Mutating an antibody Fv against RNA-free ribonuclease P

The starting design was an antibody Fv that had no settled position when modelled against its target, the RNA-free ribonuclease P of Hyperthermus butylicus. Every structure here was computed, and every verdict on binding is a prediction drawn from the modelled interface rather than a measurement.

Target: MAEARLQRLLRVYVLDTSALTDTRLRSLLGSGSLDEAVRRFAELIASVRIAYGVEVYMPPTVYEEARRFLLSNGVTVQSFEALAAWITIKPPTRHEIRIPASIVRDYVEEVRARLARGLRVAEEHVRRAFEAGGLYAAETASREARREKLGAIIRGLRERYREATRHGMLDSVEDLDAVLLALEVRGVLVSNDEGVRRFAEALGVISIDPPKFISVLQGLLRHSKTGGVAREEAHSTS

Starting Fv: VH: EVQLLESGGGLVQPGGSLRLSCAASGFTFSDYAMSWVRQAPGKGLEWVSAISGSGGYTYYADSVKGRFTISRDNSKNTLYLQMNSLRAEDTAVYYCARGRYDSLEYYFDYWGQGTLVTVSS VL: NFMLTQPHSVSESPGKTVTISCTRSSGDIADNYVQWYQQRPGSSPTTVIYEDDQRPSGVPDRFSGSIDSSSNSASLTISGLKTEDEADYYCQSYDYSNLVVFGGGTKLTVL

Structure prediction before any mutation:
């Protein structure tokens, strides 16, 4: 029982969007471009699928989000489709999935706290804008100087608001779908998003970051047995 | 009636470890965020750590990050504080305090009696 | 990080009114709620004011809280002083990073 469950956890993975957009993927796959990294990622997934039956899943919502991002950043349609061919696109069966009420309550409490933080950030920046407006009304500041000051206040508001309300939080239906799918298929969630991973782990879903995922898949291929002759893994100091 | 009862305080040497417990009764424990607040002898109050109702979210004062771990067992209505790498400045009475759901509005409507931790060679 | 500064001690006669100040070192006192706690010798703290000026059930209306933005301070006012009001009083606030800070405390003596 425990060994069989462990074996499934090593063979079933669910990707969120961050698994495909992690900036470390190019270096981890030895690639000079994102397009090349996506092709090498496709080859890696295909190889472990063929050799070990490793299954990689993605919800349709994550698929569409990842597709838009990658195509916008220089990945060719051909490279993306080569990757997608080895990924199972499956929606979570949302109506049949059960989540403990206490986890939902904690999530609601976090949302309330983050909304309150965001309101306080907005109030602080309203005060800053009011004070700045009073200063420029009393002085002969140029139109360009007033516009630059307002722009700085708005940029500060946007940055601090995002940090207060969204950073490190599960805040999209795409991220939720990835967690729900991982729960449904009893797979390992692959994500570098702290809020997504925290929510998944609260539900008992094991999660790893994309560099670890790459390492695990590469490790599986090093143990591949070819031509009926097992190759021993070479030990290295680096 | 709401009751909070701390235990597990005592004398420990610098670098040592100690685990505090807080037994809760008279309310639905899992509905409330909980905090530890300490008071060094003859000194004022200092907030130490907080935990959400489910235990999923934890918060720490900078002075204790990396050394202390807050946890809870909702099936036993018990709050915990694991204190490692203790220092002389950790010497204090440690209070268990009941907070609100909203972690941004920390006010503590019920306090335990406190348990004394002494860190001395 | 910010600090909350309180006078070390205040004293006043029974029946009179005392005000305990709590000054915030950085950031605006009005931006974050201020709480006040009473601690009698040998006892745990109890809340006497929360959210700047609200009294918990059971706290006499002679306890009141206020905010003064011009001095960047909060105040606890106790009117009709009684000998049982003799205690240490702490203000407490926070900032948007969830940092909880207590004032240094004020010993109230009722002479």
């Amino acid at each position: 029982m425990a060994e069989a469950r462990l074996q499934r956890l090593l063979r079933v993975y669910v990707l969120d969007t961050s698994a495909l957009t992690d900036t470390r993927l190019r270096s981890l796959l030895g690639s000079g471009s994102l397009d090349e990294a996506v092709r090498r990622f496709a080859e890696l997934i295909a190889s472990v699928r063929i050799a070990y039956g490793v299954e990689v899943y993605m919800p349709p919502t994550v698929y569409e989000e990842a597709r838009r991002f990658l195509l916008s950043n220089g990945v060719t349609v051909q490279s993306f489709e080569a990757l997608a061919a080895w990924i199972t696109i499956k929606p979570p069966t949302r109506h049949e999935i059960r989540i403990p009420a206490s986890i939902v309550r904690d999530y609601v409490e976090e949302v309330r706290a983050r909304l309150a933080r965001g309101l306080r950030v907005a109030e602080e920046h309203v005060r800053r804008a009011f004070e700045a407006g009073g200063l420029y009304a009393a002085e002969t500041a140029s139109r360009e100087a007033r516009r630059e000051k307002l722009g700085a206040i708005i940029r500060g508001l946007r940055e601090r608001y995002r940090e207060a309300t969204r950073h490190g939080m599960l805040d999209s239906v795409e991220d939720l779908d990835a967690v729900l799918l991982a729960l449904e298929v009893r797979g390992v969630l692959v994500s570098n998003d702290e809020g997504v991973r925290r929510f998944a782990e609260a539900l008992g879903v094991i999660s790893i970051d994309p560099p670890k995922f790459i390492s695990v898949l590469q490790g599986l291929l090093r143990h591949s047995k070819t031509g009926g002759v097992a190759r021993e893994e070479a030990h290295s100091t680096s | 009636e709401v009751q909070l009862l701390e235990s597990g305080g005592g004398l420990v040497q610098p670098g040592g470890s100690l685990r505090l417990s807080c037994a809760a009764s008279g309310f639905t424990f899992s509905d409330y965020a909980m905090s530890w607040v300490r008071q060094a002898p003859g000194k004022g109050l200092e907030w130490v750590s907080a935990i959400s109702g489910s235990g999923g979210y934890t918060y720490y004062a900078d002075s204790v990050k990396g050394r202390f771990t807050i946890s809870r067992d909702n099936s036993k209505n018990t709050l915990y504080l694991q204190m490692n790498s203790l220092r002389a400045e950790d010497t204090a009475v440690y209070y268990c305090a009941r907070g609100r759901y909203d972690s941004l509005e920390y006010y503590f409507d019920y306090w335990g009696q406190g348990t004394l931790v002494t860190v001395s060679s | 990080n910010f600090m909350l500064t309180q006078p070390h001690s205040v004293s006043e006669s029974p029946g009179k009114t005392v005000t305990i100040s709590c000054t915030r070192s950085s950031g605006d006192i009005a931006d974050n709620y201020v709480q006040w706690y009473q601690q009698r010798p040998g006892s745990s703290p109890t809340t006497v004011i929360y959210e700047d000026d609200q009294r918990p059930s059971g706290v006499p209306d002679r306890f009141s809280g206020s905010i003064d933005s011009s001095s960047n301070s909060a105040s606890l006012t106790i009117s009709g002083l009684k000998t049982e009001d003799e205690a240490d009083y702490y203000c407490q606030s926070y900032d948007y990073s969830n940092l909880v800070v207590f004032g240094g405390g004020t010993k109230l003596t009722v002479l």

HC and LC mark the binder's heavy and light chains. Numbering is sequential along each chain and follows no antibody scheme. Each round began from the best design so far, called the parent.

Round 1 tried HC Glu105Asp, shortening a CDR-H3 acid that had no assignable contacts. The predicted effect on binding was neutral. The variant was as poorly placed as the parent and was dropped.

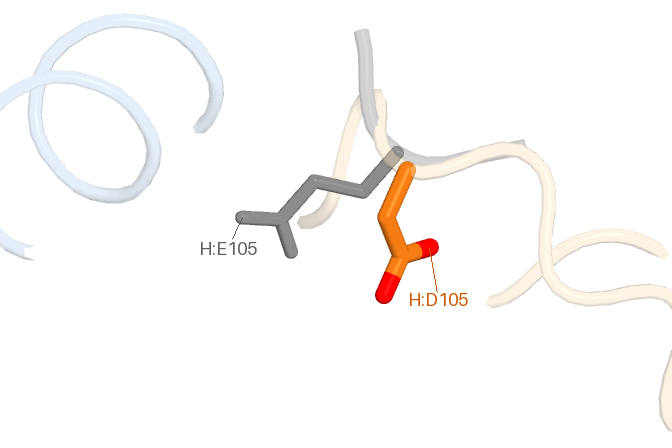
HC Glu105Asp is shown with the old side chain gray and the new one orange; target residues, blue in these close-ups, are too distant to appear. Here and below, any dashes link polar atoms that lie close in one sampled model; only those that persist from model to model count as bonds in the text.

Round 2 combined HC Tyr57Phe in CDR-H2 with LC Gly27Lys+Asp53Asn in CDR-L1 and CDR-L2. None of the old residues had known partners. With the parent as the baseline, predicted affinity stayed equally poor. No reliable pose emerged, and nothing was kept.

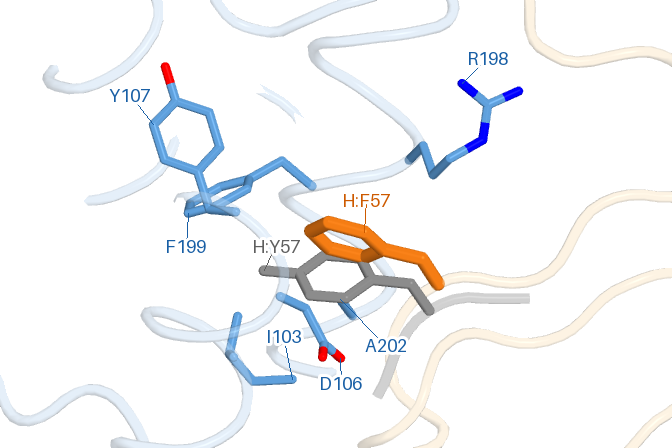
HC Tyr57Phe, with the old binder overlaid on the new pose, is shown near target Ile103, Asp106, Tyr107 and Phe199.

Round 3 made LC Asn98Asp, adding a charge at a CDR-L3 position with no defined contacts. The modelled hold on the target was neither firmer nor looser. The Fv still failed to settle, so the parent stayed.

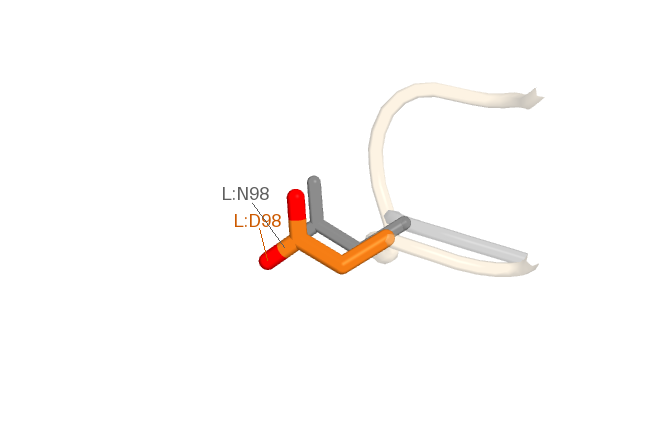
LC Asn98Asp is shown with no target residue close enough to draw.

Round 4 removed two CDR-L1 acids, also without known partners, through LC Asp28Ser+Asp31Ser. The variant tied with the parent on predicted affinity. It offered no dependable interface to interpret and was set aside.

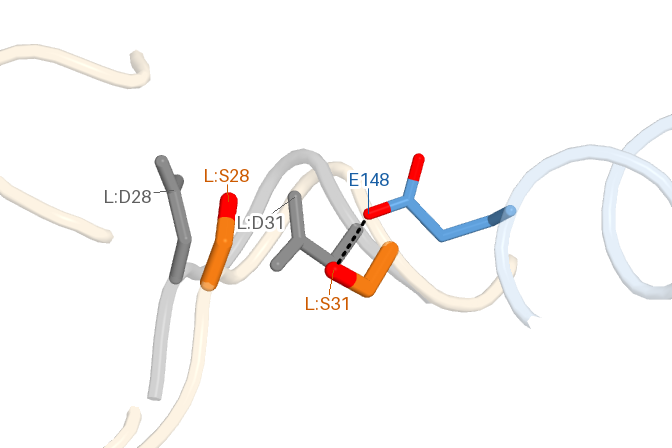
LC Asp28Ser+Asp31Ser is shown with target Glu148.

Round 5 tried HC Tyr57Phe+Thr58Lys, at neighboring CDR-H2 positions with no contacts established. The variant was predicted to perform far better than the parent and replaced it. The Fv now had a defined pose, with HC Phe57 nestled against target Asp106, Tyr107, Arg198, Phe199 and Ala202, and the backbone of HC Lys58 hydrogen-bonded to target Arg198. The ring plausibly anchored the complex by spanning two helical segments. Still, HC Phe57 had not been enough alongside round 2's mutations, so this gain belonged to the pair.

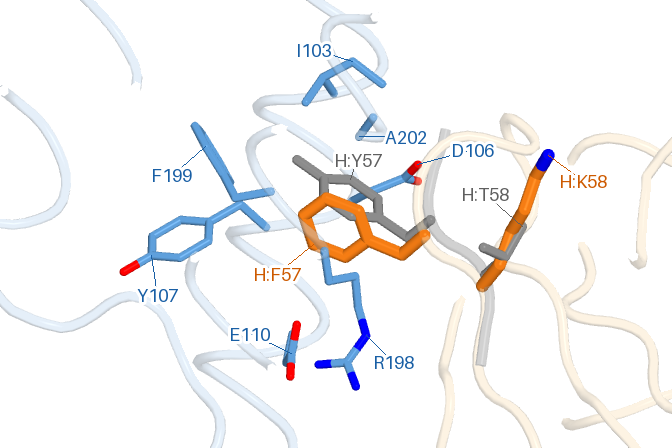
HC Tyr57Phe+Thr58Lys is shown with target Asp106, Tyr107, Arg198, Phe199 and Ala202.

Round 6 made HC Phe57Tyr, returning a hydroxyl to the ring that lay against target Phe199 and its neighbors. With it installed, the Fv was predicted to be a far inferior binder. The defined pose vanished, so HC Lys58 could not sustain it alone, and phenylalanine stayed. The hydroxyl may have crowded the patch or been costly to bury.

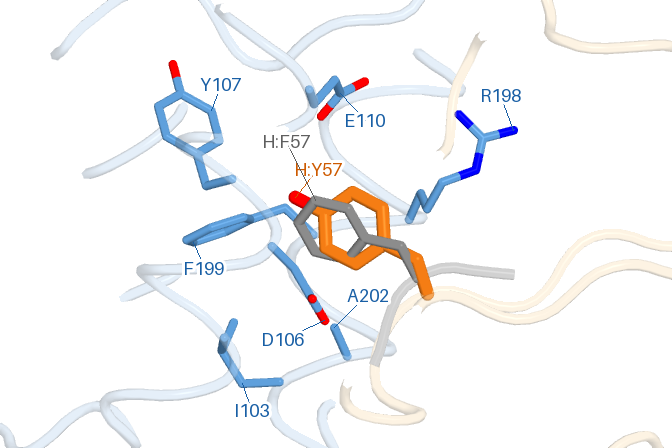
HC Phe57Tyr is shown among target Ile103, Asp106, Tyr107, Arg198, Phe199 and Ala202.

Round 7 tried HC Gly55Arg, at a CDR-H2 glycine that only grazed target Asp106. The computed effect on binding was strongly detrimental. The Fv lost its placement, and the mutation was discarded. Despite the nearby acid, the loop perhaps needed glycine's small size or backbone freedom.

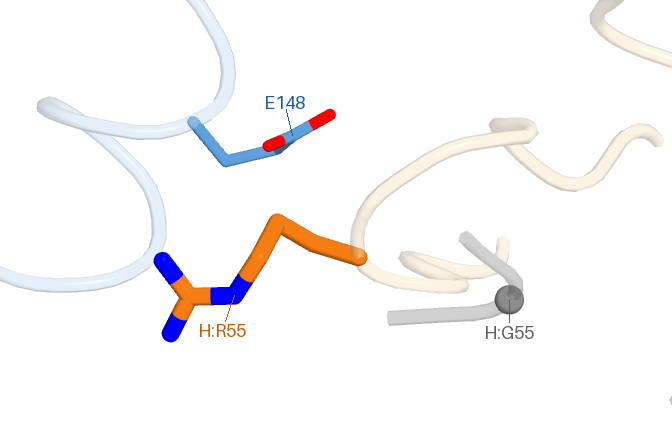
HC Gly55Arg, with the old binder overlaid on the new pose, is shown with target Glu148.

Round 8 made HC Ser103Tyr+Glu105Asp in CDR-H3. The serine had no lasting contact, while the glutamate formed a salt bridge with target Arg117. Relative to the parent, the pair sharply lowered predicted affinity and was dropped. No reliable pose remained. An oversized ring or a shortened acid could have been responsible, but the round did not separate them.

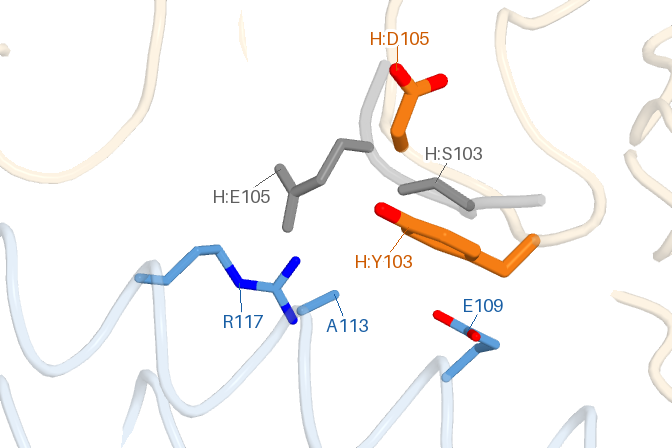
HC Ser103Tyr+Glu105Asp is shown with target Glu109, Ala113 and Arg117.

Round 9 tried HC Ser52Lys, replacing a CDR-H2 serine that hydrogen-bonded to target Asp106. The modelled hold on the target was firmer, and this variant became the parent. The lysine lay along target Asp106 and Glu110 and formed a salt bridge with the latter. Nearby, HC Ser54 gained a backbone hydrogen bond to target Asp106 and HC Phe57 reached target Ile103, although HC Tyr59 lost its hydrogen bond to target Glu110. A long, positive side chain probably suited this acidic stretch of helix.

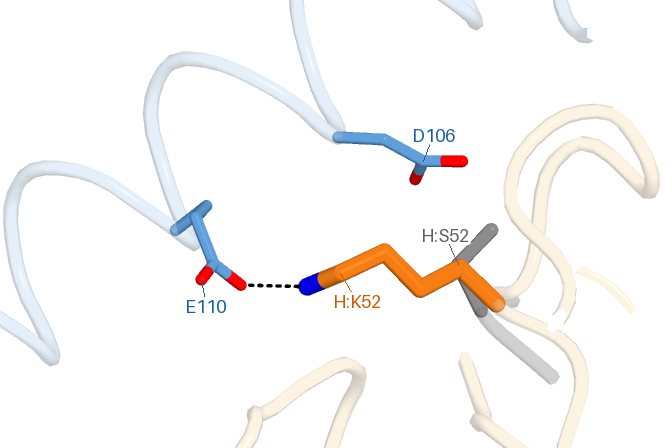
HC Ser52Lys is shown with target Asp106 and Glu110.

Round 10 combined HC Phe57Tyr with LC Asp53Asn+Asn98Asp. The phenylalanine sat in its patch around target Phe199, LC Asp53 had no persistent partner, and LC Asn98 hydrogen-bonded to target Glu110 and Arg117. The variant lost heavily on predicted affinity and was rejected. The tyrosine kept most of the packing but lost target Ile103, and LC Asn53 stayed uninvolved. LC Asp98 formed salt bridges with target Arg114 and Arg117 but also sat near the negative charge of target Glu110. A penalty from tyrosine would fit round 6, though that repulsion may have contributed.

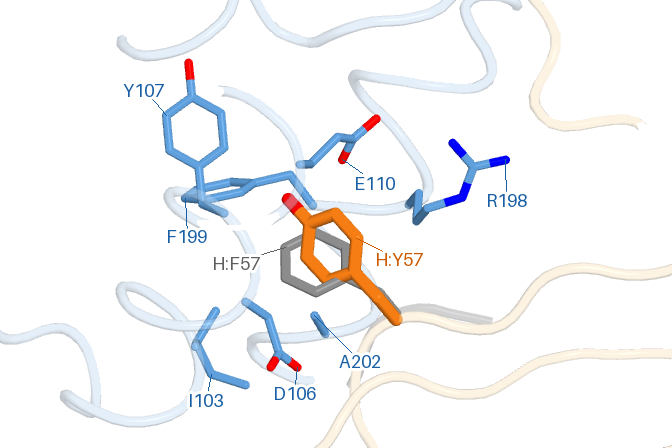
HC Phe57Tyr is shown with target Ile103, Asp106, Arg198, Phe199 and Ala202.

Round 11 made HC Gly99His at the start of CDR-H3, where glycine made no regular contact with the target. The variant was predicted to perform worse than the parent and was not kept. The histidine did not engage the target either, yet the salt bridge from HC Lys52 to target Glu110 disappeared. Gains elsewhere, including a hydrogen bond from HC Tyr59 to that glutamate, apparently did not compensate. The effect was probably indirect, through a shift in the loops.

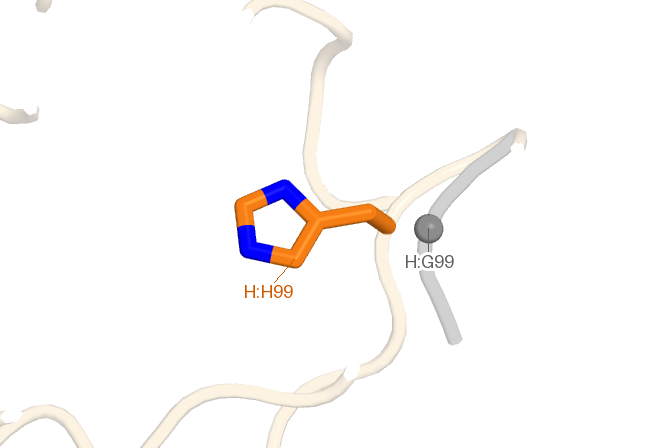
HC Gly99His is shown with no target residue within drawing range.

Round 12 tried HC Arg100Ser+Leu104Arg+Glu105Asp in CDR-H3. The arginine had no stable target partner, the leucine rested on target Ala113, and the glutamate now only brushed target Arg117. With these installed, the Fv was predicted to be a roughly equivalent binder, so the parent stayed. HC Ser100 remained unengaged, and HC Asp105 formed a salt bridge with target Arg117. HC Arg104 made a backbone hydrogen bond to that same residue but brought its charge near target Arg112. Gains and costs may have cancelled.

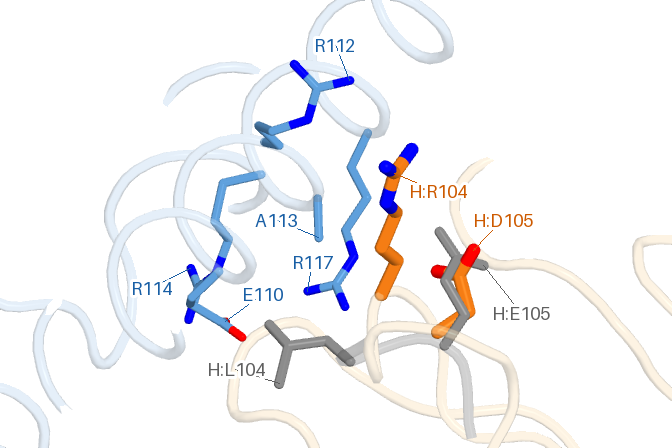
HC Leu104Arg+Glu105Asp is shown with target Arg112, Ala113 and Arg117.

Round 13 made HC Gly99His+Ser103Val, at two CDR-H3 positions lacking consistent target contacts. The predicted effect on binding was favorable, and both mutations were carried forward. HC Val103 packed against target Glu109 and Ala113, while HC His99 still had no partner on the target. LC Tyr96 lost a backbone hydrogen bond to target Arg114, and LC Asn98 lost its bonds to target Glu110 and Arg117. Since histidine alone had hurt this same parent, the gain pointed to valine, probably through compact nonpolar packing on the helix. Valine without histidine was never tested.

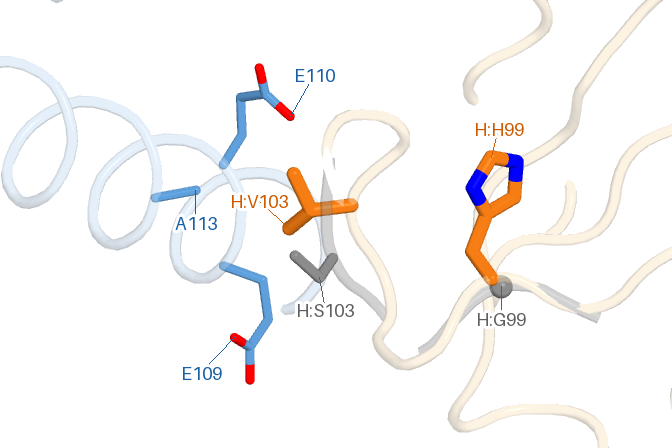
HC Gly99His+Ser103Val is shown with target Glu109, Glu110 and Ala113.

Round 14 tried LC Asp31Gln+Tyr33Glu in CDR-L1. The aspartate had a salt bridge with target Arg160 and a backbone hydrogen bond to target Arg117, while the tyrosine lay against target Arg117 and Arg120. Compared with the parent, the pair greatly lowered predicted affinity and was dropped. LC Gln31 traded the salt bridge for hydrogen bonds and reached target Val121. LC Glu33 gained a salt bridge with target Arg120 but lost the packing on target Arg117. Farther away, HC Lys52 lost its bridge to target Glu110. The new polar contacts seemingly could not replace the old ones, though neither mutation could be blamed alone.

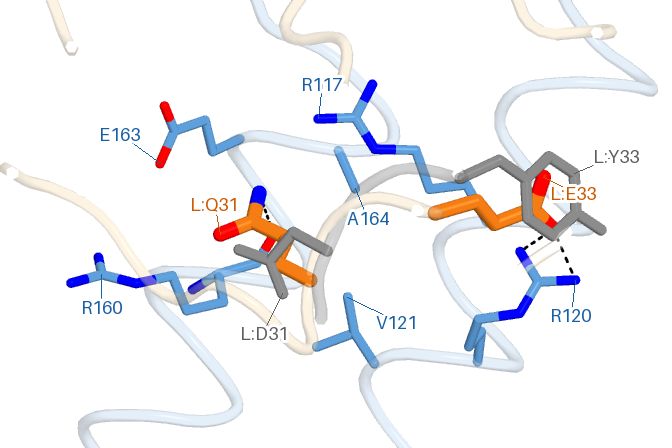
LC Asp31Gln+Tyr33Glu is shown with target Arg117, Arg120, Val121 and Arg160.

The best design overall came from round 13 and carried HC Ser52Lys+Tyr57Phe+Thr58Lys+Gly99His+Ser103Val, with the LC unchanged. It had a confidently modelled interface and was predicted to bind far better than the start.

Final Fv: VH: EVQLLESGGGLVQPGGSLRLSCAASGFTFSDYAMSWVRQAPGKGLEWVSAIKGSGGFKYYADSVKGRFTISRDNSKNTLYLQMNSLRAEDTAVYYCARHRYDVLEYYFDYWGQGTLVTVSS VL: NFMLTQPHSVSESPGKTVTISCTRSSGDIADNYVQWYQQRPGSSPTTVIYEDDQRPSGVPDRFSGSIDSSSNSASLTISGLKTEDEADYYCQSYDYSNLVVFGGGTKLTVL

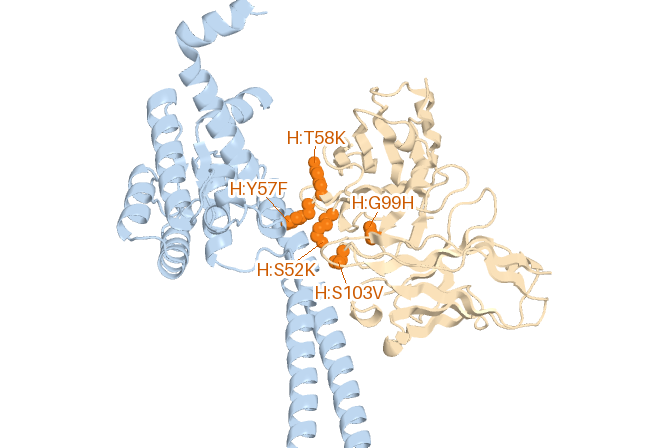
The final complex is shown with the target pale blue, the binder pale orange and the side chains that differ from the start as orange spheres.

For this target, the predictions favored phenylalanine at HC 57, against target Ile103, Phe199 and Ala202, with HC Lys58 as a companion whose own contribution was never isolated. They also favored lysine at HC 52, facing target Asp106 and Glu110, and a compact nonpolar side chain at HC 103, beside target Ala113. The basic part of the site was met largely by acids: HC Glu105 paired with target Arg117, LC Asp52 with target Arg120, LC Asp28 with target Arg128 and Arg160, and LC Asp31 with target Arg160. LC Tyr33 and Tyr96 added aromatic packing on target arginines.

The predictions disfavored tyrosine at HC 57, arginine at HC 55, and histidine at HC 99 without the valine. On evidence from combinations only, they also argued against a bulky ring at HC 103, an acid at LC 98, and replacing LC Asp31 and Tyr33 together. A new salt bridge was no guarantee of better predicted binding when it came with a like-charged neighbor or lost packing.